The target is a transferase family hexapeptide repeat protein from bacteria.

Target sequence: MGDHACLSEGVDCYCVDKIRIGAHSTISQYSFLCSASHDYTQAAMPLVTAPITIGEWVWITADVFVGPGVTIGDGAVVTARSSVFSDLPQWMVAKGNPAAPVKRREFKSEENGAD

Starting minibinder sequence: SRQREIREYQKLMANFRQMFADIELVWDDDLREAREAAGGDRAAIRETKEDRRVFRADYESMMARFSSIIAALRS

Here is the predicted structure of the unmutated complex.
Amino acid sequence: MGDHACLSEGVDCYCVDKIRIGAHSTISQYSFLCSASHDYTQAAMPLVTAPITIGEWVWITADVFVGPGVTIGDGAVVTARSSVFSDLPQWMVAKGNPAAPVKRREFKSEENGAD
Amino acid sequence: SRQREIREYQKLMANFRQMFADIELVWDDDLREAREAAGGDRAAIRETKEDRRVFRADYESMMARFSSIIAALRS
Repeated sequence: MGDHACLSEGVDCYCVDKIRIGAHSTISQYSFLCSASHDYTQAAMPLVTAPITIGEWVWITADVFVGPGVTIGDGAVVTARSSVFSDLPQWMVAKGNPAAPVKRREFKSEENGAD
Repeated sequence: SRQREIREYQKLMANFRQMFADIELVWDDDLREAREAAGGDRAAIRETKEDRRVFRADYESMMARFSSIIAALRS
């Protein structure tokens, strides 16, 4: 976990594979970082694992699911109750089930930004 | 140093304020869209309001937590 990273109460991490969280990132209450899933396209539904990488200055808000193999770019924010199944670009607001980037963040001057 | 830590939490709070503003615009657009649908999309309106409520509670909780940490560092 990076410097000043914060995990709130009720956050669940299913760490069958690696989960990395960058500095200054916050994971809010009841969010679930799940590095494993089952391949439902096969009859036996075998376990599939892949690492989760969360960048710096990211806010994962309450009750968000993040699936295996997802990379969330620096400065991204994922709105409450979203489900993330694919990579999210840096400095974007993402929402939905499945989550998609919906708005570029407006903050442009970063004299004290992500160090 | 305590002063360096205070500055780090102030940066976190500034980032949260900016993210909150950006997300609120997204919720405003979603609500307008759901209300403009023919006959109003009641399920979409309900879901968007619930998501917004959960998000606002999370934001307020995080900002209060960071403020408390800063206050403790200053004491």

Every structure and binding outcome described here is computed rather than measured.

## Variant 1: Q18Y+D22E+V26W+V54M

The starting design is our reference until a variant outranks it. Its Q18 grazes target R105, E106 and F107, while its D22 hydrogen-bonds to the E106 backbone. Binder V26 rests against target V93, K95, V102 and K103, and binder V54 against target A80 and R81. Does the Q18Y+D22E+V26W+V54M variant bind more tightly?

Prediction: No, less tightly, and it cannot be placed reliably on the target. Larger side chains may crowd the interface, but no single change can be blamed.

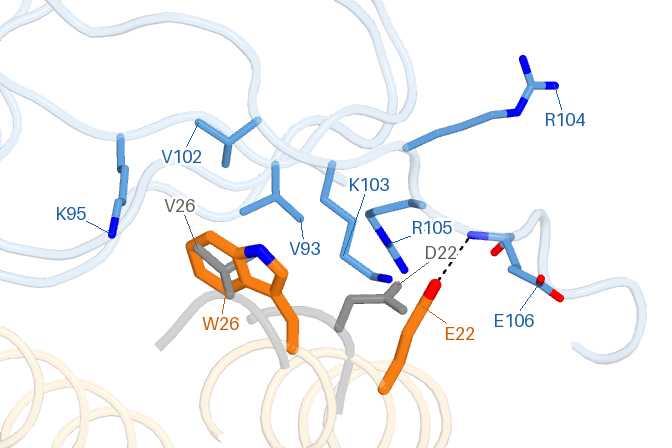
V26W and D22E, with old side chains grey, new ones orange and target residues, including V93, K103 and E106, blue. In every panel, a dashed line is a polar contact in that particular model; only those that persist from model to model count as bonds in the text.

## Variant 2: E47Q

Binder E47, on helix 2, only brushes target R81. Does E47Q favour or disfavour binding?

Prediction: It does neither, so the reference stands. Q47 also brushes target R81, though binder V54 loses contact with that arginine. The charge at 47 seems to contribute little.

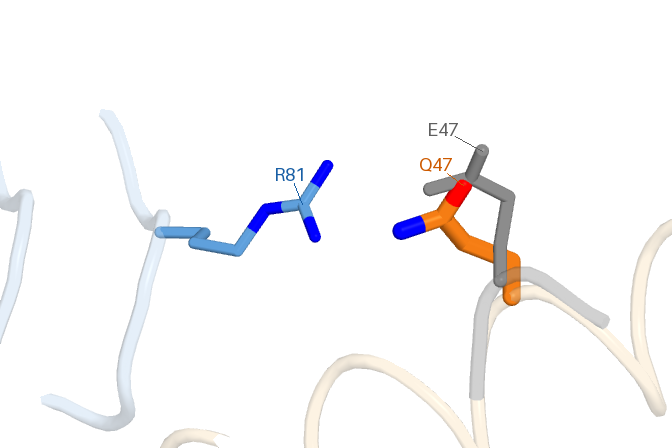
E47Q beside target R81.

## Variant 3: W27Y

Binder W27, on helix 1, lies against target T79 and K95. If the reference acquires W27Y, which way does binding move?

Prediction: Upward, most likely, and by a lot. W27Y joins the reference. Tyrosine keeps target K95 but leaves T79. Binder A21 and D22 gain contacts with target F107, while some other helix 1 packing is lost. The smaller ring may let the helix settle more favourably.

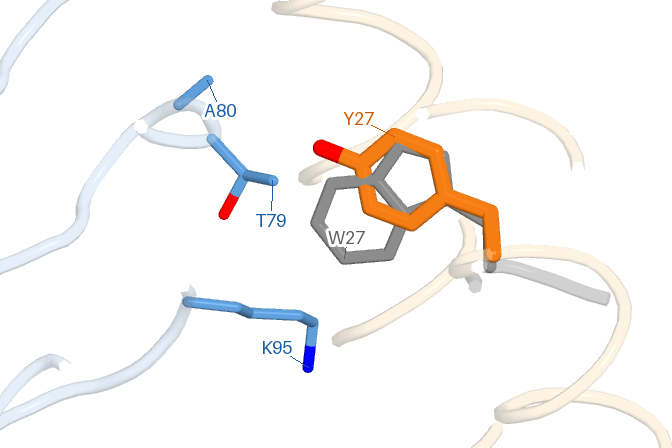
W27Y with target T79, A80 and K95.

## Variant 4: D30W

Binder D30, on helix 1, forms a salt bridge with target K95. Is there any binding benefit from D30W?

Prediction: None. It is a liability. Tryptophan touches the lysine but cannot pair with its charge, which probably explains the setback. Binder Q18, A21 and D22 also lose contacts with target F107.

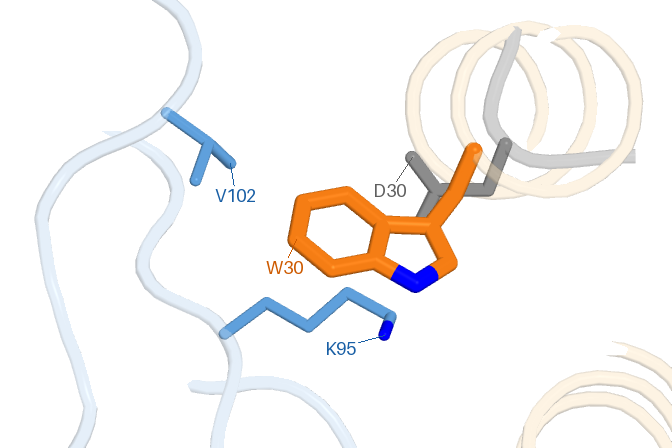
D30W with target K95 and V102.

## Variant 5: E8S

Early in helix 1, binder E8 leans on target H4 and hydrogen-bonds to target H24. Does E8S make the association less stable?

Prediction: Yes, much less stable. Serine only grazes H24, and binder A21 and D22 lose target F107. The side chain may be too small to support this end of the helix against H4.

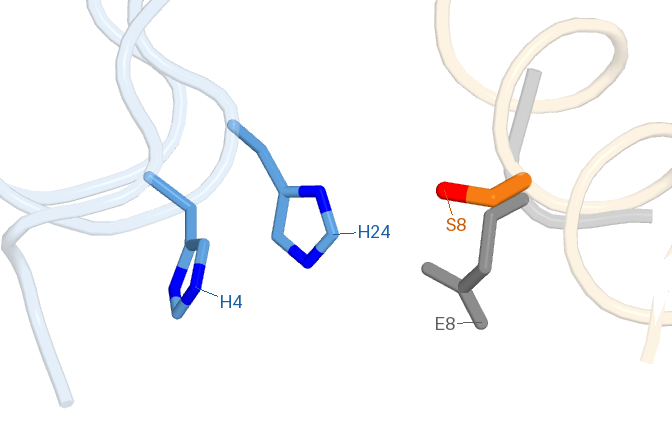
E8S with target H4 and H24.

## Variant 6: D22G

Binder D22 now salt-bridges target R105, touches F107 and hydrogen-bonds to the target backbone at E106 and F107. Does the D22G variant bind more tightly than the reference?

Prediction: No, far less tightly. Glycine makes no lasting contact, and new hydrogen bonds from binder Q18 to target R105 and E106 do not compensate. The change probably removes a polar anchor, and glycine may also loosen helix 1.

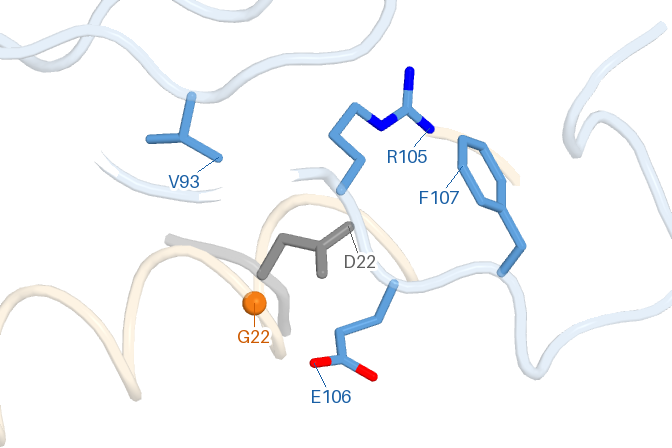
D22G with target R105, E106 and F107.

## Variant 7: D30W+D51W+D58N+M62R

Binder D30 and D51 pair with target K95 and R81, respectively. Binder D58 hydrogen-bonds to target S28 and the A62 backbone, and binder M62 touches target T26. Does D30W+D51W+D58N+M62R favour or disfavour binding?

Prediction: It strongly disfavours binding, and no dependable binding geometry emerges. Removing the acids that face basic target residues is a plausible cause, although only D30W has been tested alone.

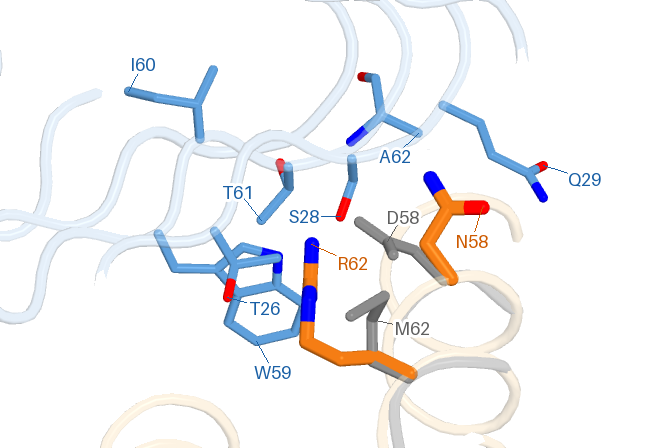
M62R and D58N, laid onto the reference's pose, near target T26, S28 and A62.

## Variant 8: F16M

Binder F16, midway along helix 1, sits against target T26 and W59. Suppose the reference acquires F16M: where does binding go?

Prediction: Upward, most likely, and F16M is carried forward. Methionine touches the same residues, so the contacts alone do not explain the gain. A flexible chain may fit this surface more comfortably than a rigid ring.

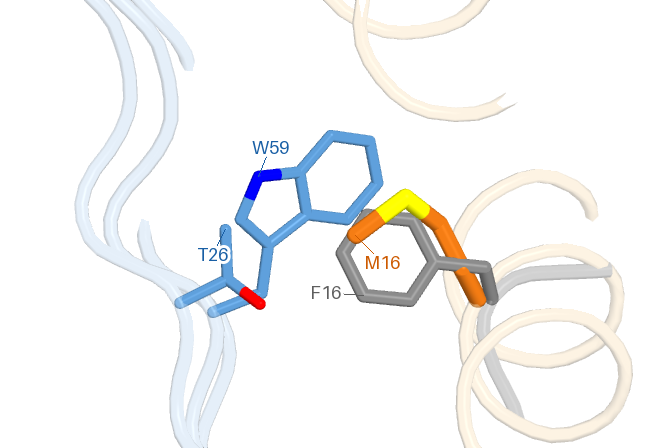
F16M with target T26 and W59.

## Variant 9: E8Y+A21I+Y59V+M62S

Binder E8 meets target H4 and H24, while binder A21, Y59 and M62 meet target F107, W59 and T26, respectively. Does E8Y+A21I+Y59V+M62S bring any binding benefit?

Prediction: None. It is a large liability. Binder Y8 still reaches both histidines and I21 keeps its partner, but V59 loses steady contact and S62 trades target T26 for W59. Binder E5 and Y9 also let go of target H4. Thinner packing from helix 2 may contribute, though the changes cannot be separated.

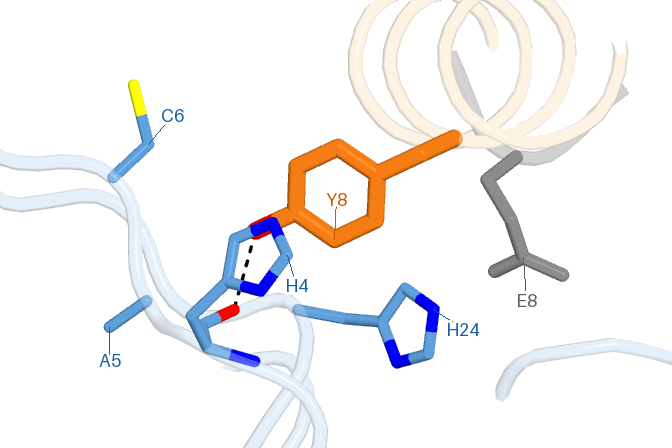
E8Y with target H4, C6 and H24.

## Variant 10: K11M+M16L+V26W+V54E

Binder K11 touches target E111, and binder M16 target T26 and W59. Binder V26 lies on the target's strands at V93, V102 and K103, and binder V54 on target A80. Does K11M+M16L+V26W+V54E destabilise the association?

Prediction: Yes, greatly, leaving the binder's placement uncertain. As in variant 1, tryptophan may be too bulky at 26, but both variants also alter position 54, so the cause stays open.

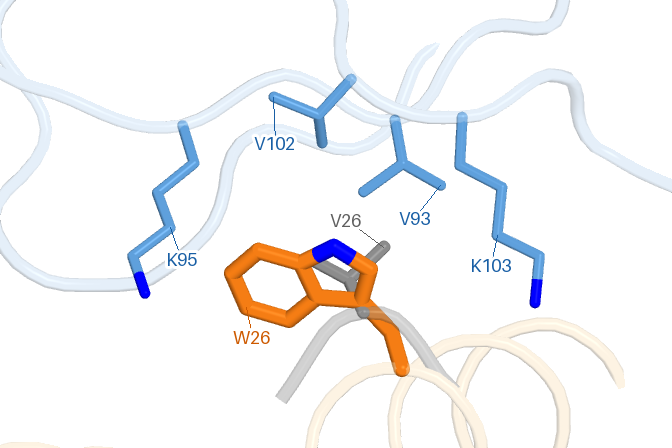
V26W with target V93, K95, V102 and K103.

## Variant 11: D58L

On helix 2, binder D58 nestles against target W59, T61 and A62, hydrogen-bonding to S28 and the A62 backbone. Does the D58L variant hold the target more tightly?

Prediction: No, much less tightly. Leucine touches the same residues but cannot make those hydrogen bonds, probably leaving polar groups covered without partners. Binder Y27, V54 and F55 lose packing too.

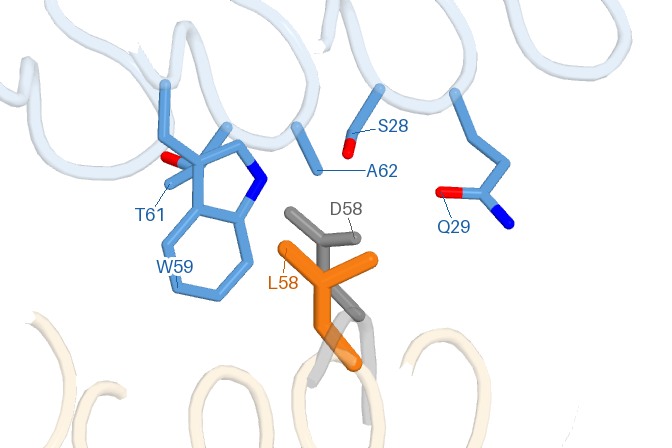
D58L with target S28, W59, T61 and A62.

## Variant 12: Y59I

Binder Y59, on helix 2, rests against the target's W59. Does Y59I favour or disfavour binding?

Prediction: It disfavours binding. Isoleucine still reaches the tryptophan, so contact alone is not enough. A flat aromatic ring probably complements it better than a branched aliphatic chain.

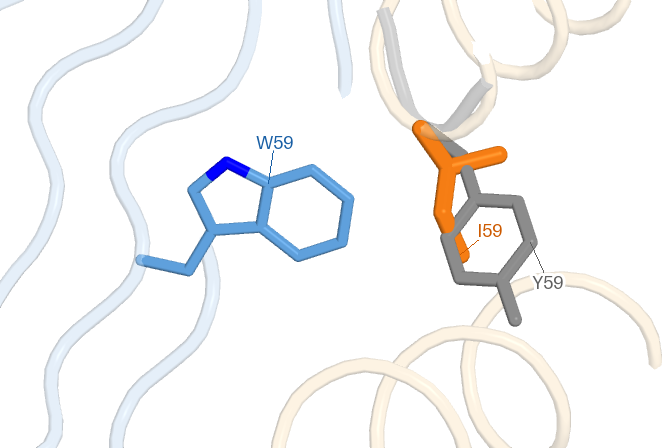
Y59I beside target W59.

## Variant 13: Q3E+Q10E+L12M+Q18E

On helix 1, binder Q3 and Q10 have no regular target partner. Binder L12 touches target H24, and binder Q18 target F107, K108 and S109. If the reference acquires Q3E+Q10E+L12M+Q18E, which way does binding move?

Prediction: Probably nowhere. Binder M12 adds target H4 and W57. Binder E18 gains a salt bridge with target R105, while binder D22 switches its bridge from R105 to target K103. These extra contacts bring no evident gain, perhaps partly because D22 now sits near negatively charged target E106.

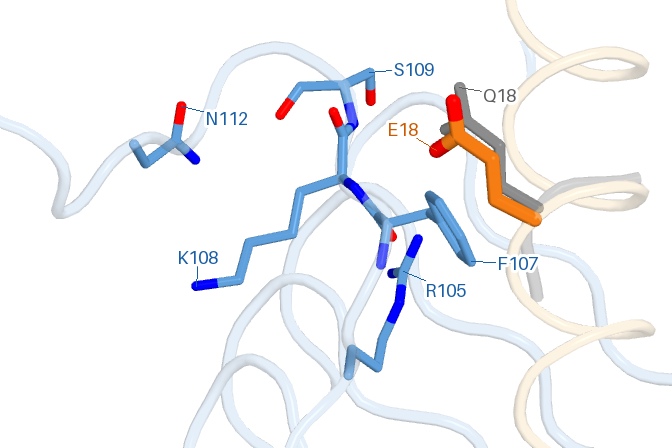
Q18E with target R105, F107, K108 and S109.

## Variant 14: R4Y

Binder R4, near the start of helix 1, has no lasting target contact. Is there any binding benefit from R4Y?

Prediction: No benefit, no harm. Tyrosine merely skims target D3 and H4, suggesting that this position is too peripheral to matter much.

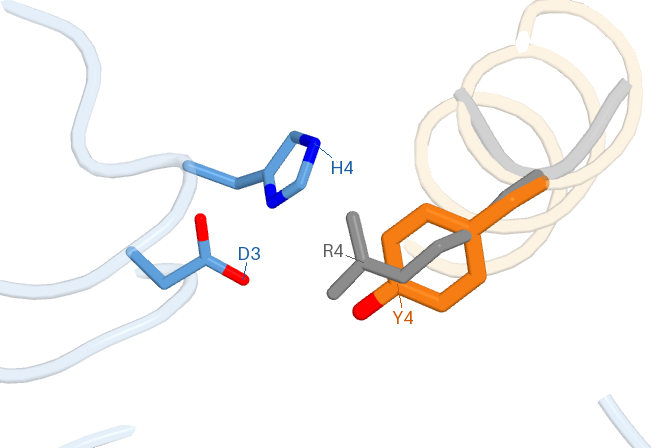
R4Y near target D3 and H4.

## Variant 15: M16R

Binder M16 lies against target T26 and W59. Does M16R make the association less stable?

Prediction: No, stability is about the same, and methionine stays. Arginine keeps target W59 and hydrogen-bonds to T26 and the H24 backbone, while binder N15 loses its bond to target R105. A long, flexible chain seems to suit this site even with a charged tip.

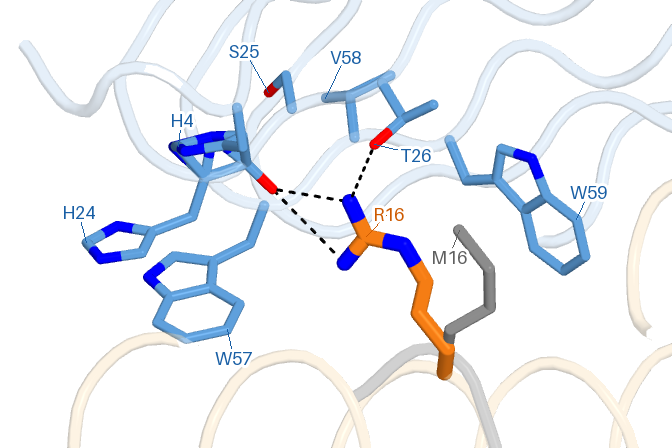
M16R with target H24, T26 and W59.

## Variant 16: K11A+I23V+L25E+Y59F

Binder K11 touches target E111, and binder I23 target W59, V77 and T79. Binder L25 meets target K103 and F107, and binder Y59 target W59. Does the K11A+I23V+L25E+Y59F variant bind more tightly?

Prediction: Yes, more tightly, and it becomes the reference. Binder A11 grazes target W57, binder V23 exchanges target W59 for V93, and binder F59 keeps the aromatic contact. Binder E25 and D22 both salt-bridge target K103, despite lying near acidic target E106. Charge pairing may help, but the credit belongs to the whole set.

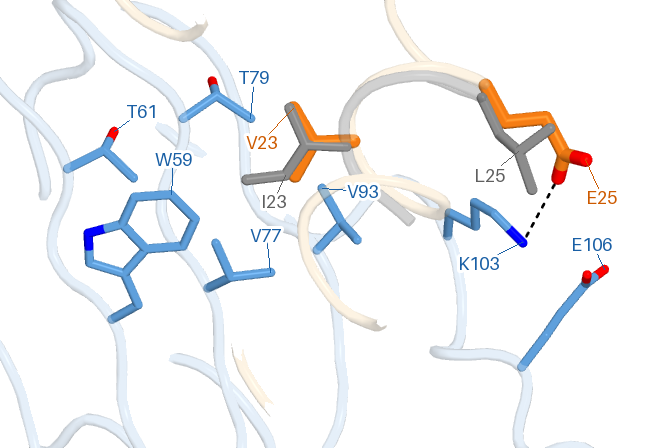
I23V and L25E with target V77, T79, V93, K103 and E106.

## Variant 17: R65H

Binder R65, on helix 2, lies along target C6 and S8. Does R65H favour or disfavour binding?

Prediction: It does neither, so arginine remains. Histidine scarcely reaches C6, while binder Q18 regains target F107. The packing at 65 appears dispensable.

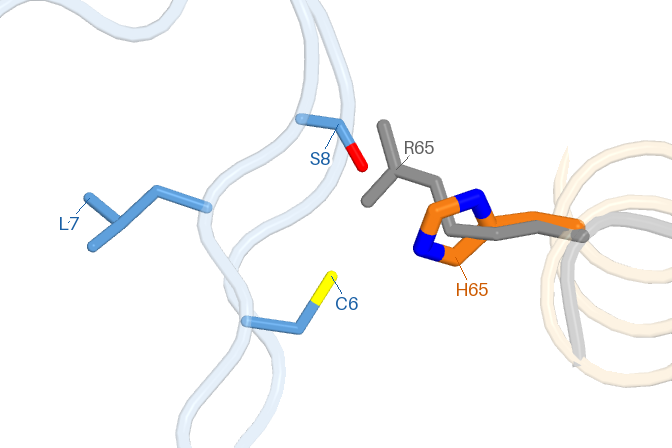
R65H with target C6, L7 and S8.

## Variant 18: E8P

Binder E8 still leans on target H4 and hydrogen-bonds to target H24. If the reference takes on E8P, where does binding go?

Prediction: It probably stays flat. Proline gives up the H24 bond but keeps the H4 packing. Binder A11 settles against target W57, while binder E5 and Q18 lose hydrogen bonds. The contrast with serine suggests that packing matters more here than hydrogen bonding, although the reference has changed since that test.

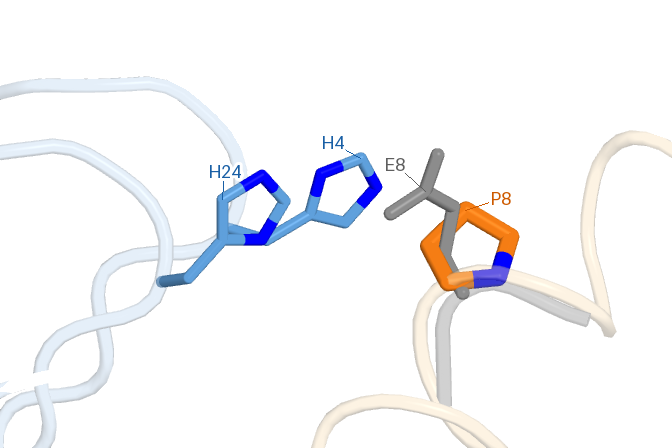
E8P with target H4 and H24.

## Variant 19: D51E

Binder D51, on helix 2, touches target R81 and forms a salt bridge with it. Does D51E offer any binding benefit?

Prediction: Neither benefit nor harm. The longer glutamate still touches R81 but pairs with target K95 instead, apparently an even trade.

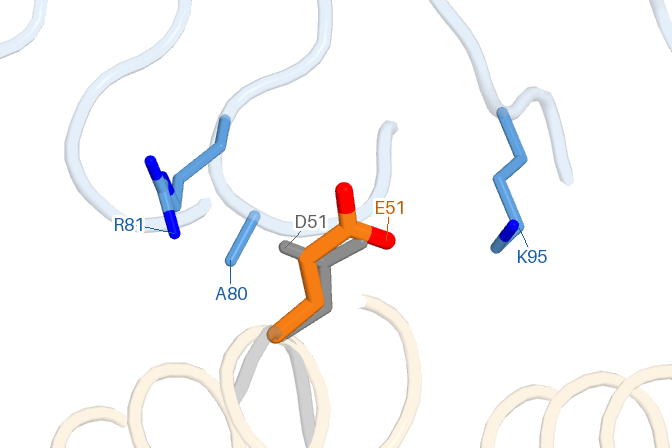
D51E with target A80, R81 and K95.

## What the predictions favour

The best design overall is variant 16, which carries K11A+F16M+I23V+L25E+W27Y+Y59F relative to the start. It ranks far above the starting design, and its interface is predicted with confidence.

Final sequence: SRQREIREYQALMANMRQMFADVEEVYDDDLREAREAAGGDRAAIRETKEDRRVFRADFESMMARFSSIIAALRS

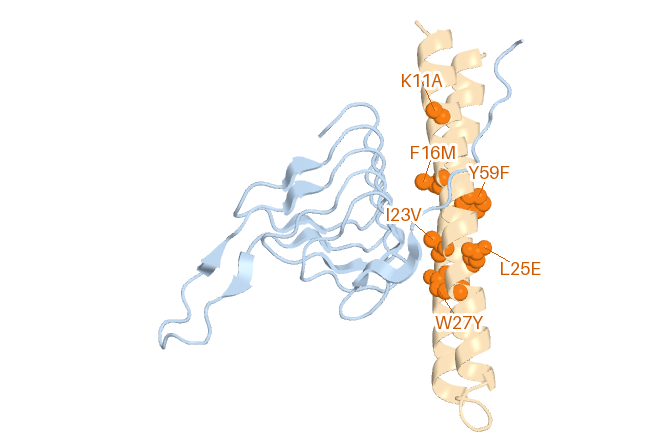
The final complex, with the target pale blue, the binder pale orange and side chains that differ from the start as orange spheres.

The predictions favour a hydrophobic centre, with binder positions 12, 16, 19, 23, 55 and 59 covering the surface around target W57, W59 and V77. Position 16 does best with a long, flexible chain, and 59 with an aromatic ring. Tyrosine is much preferred to tryptophan at 27, and position 8 appears to need a side chain that rests against target H4.

Around that centre, they favour acidic anchors: binder D22 at target R105 and the neighbouring backbone, binder D30 at target K95, and binder D58 at target S28 and A62. Either acid serves at 51, and glutamate at 25, facing target K103, belongs to a favourable combination. Binder positions 4, 47 and 65 tolerate the changes tried.

The predictions argue against serine at 8, glycine at 22, tryptophan at 30, leucine at 58 and isoleucine at 59. Tryptophan at 26 is also suspect, though it appears only alongside other changes.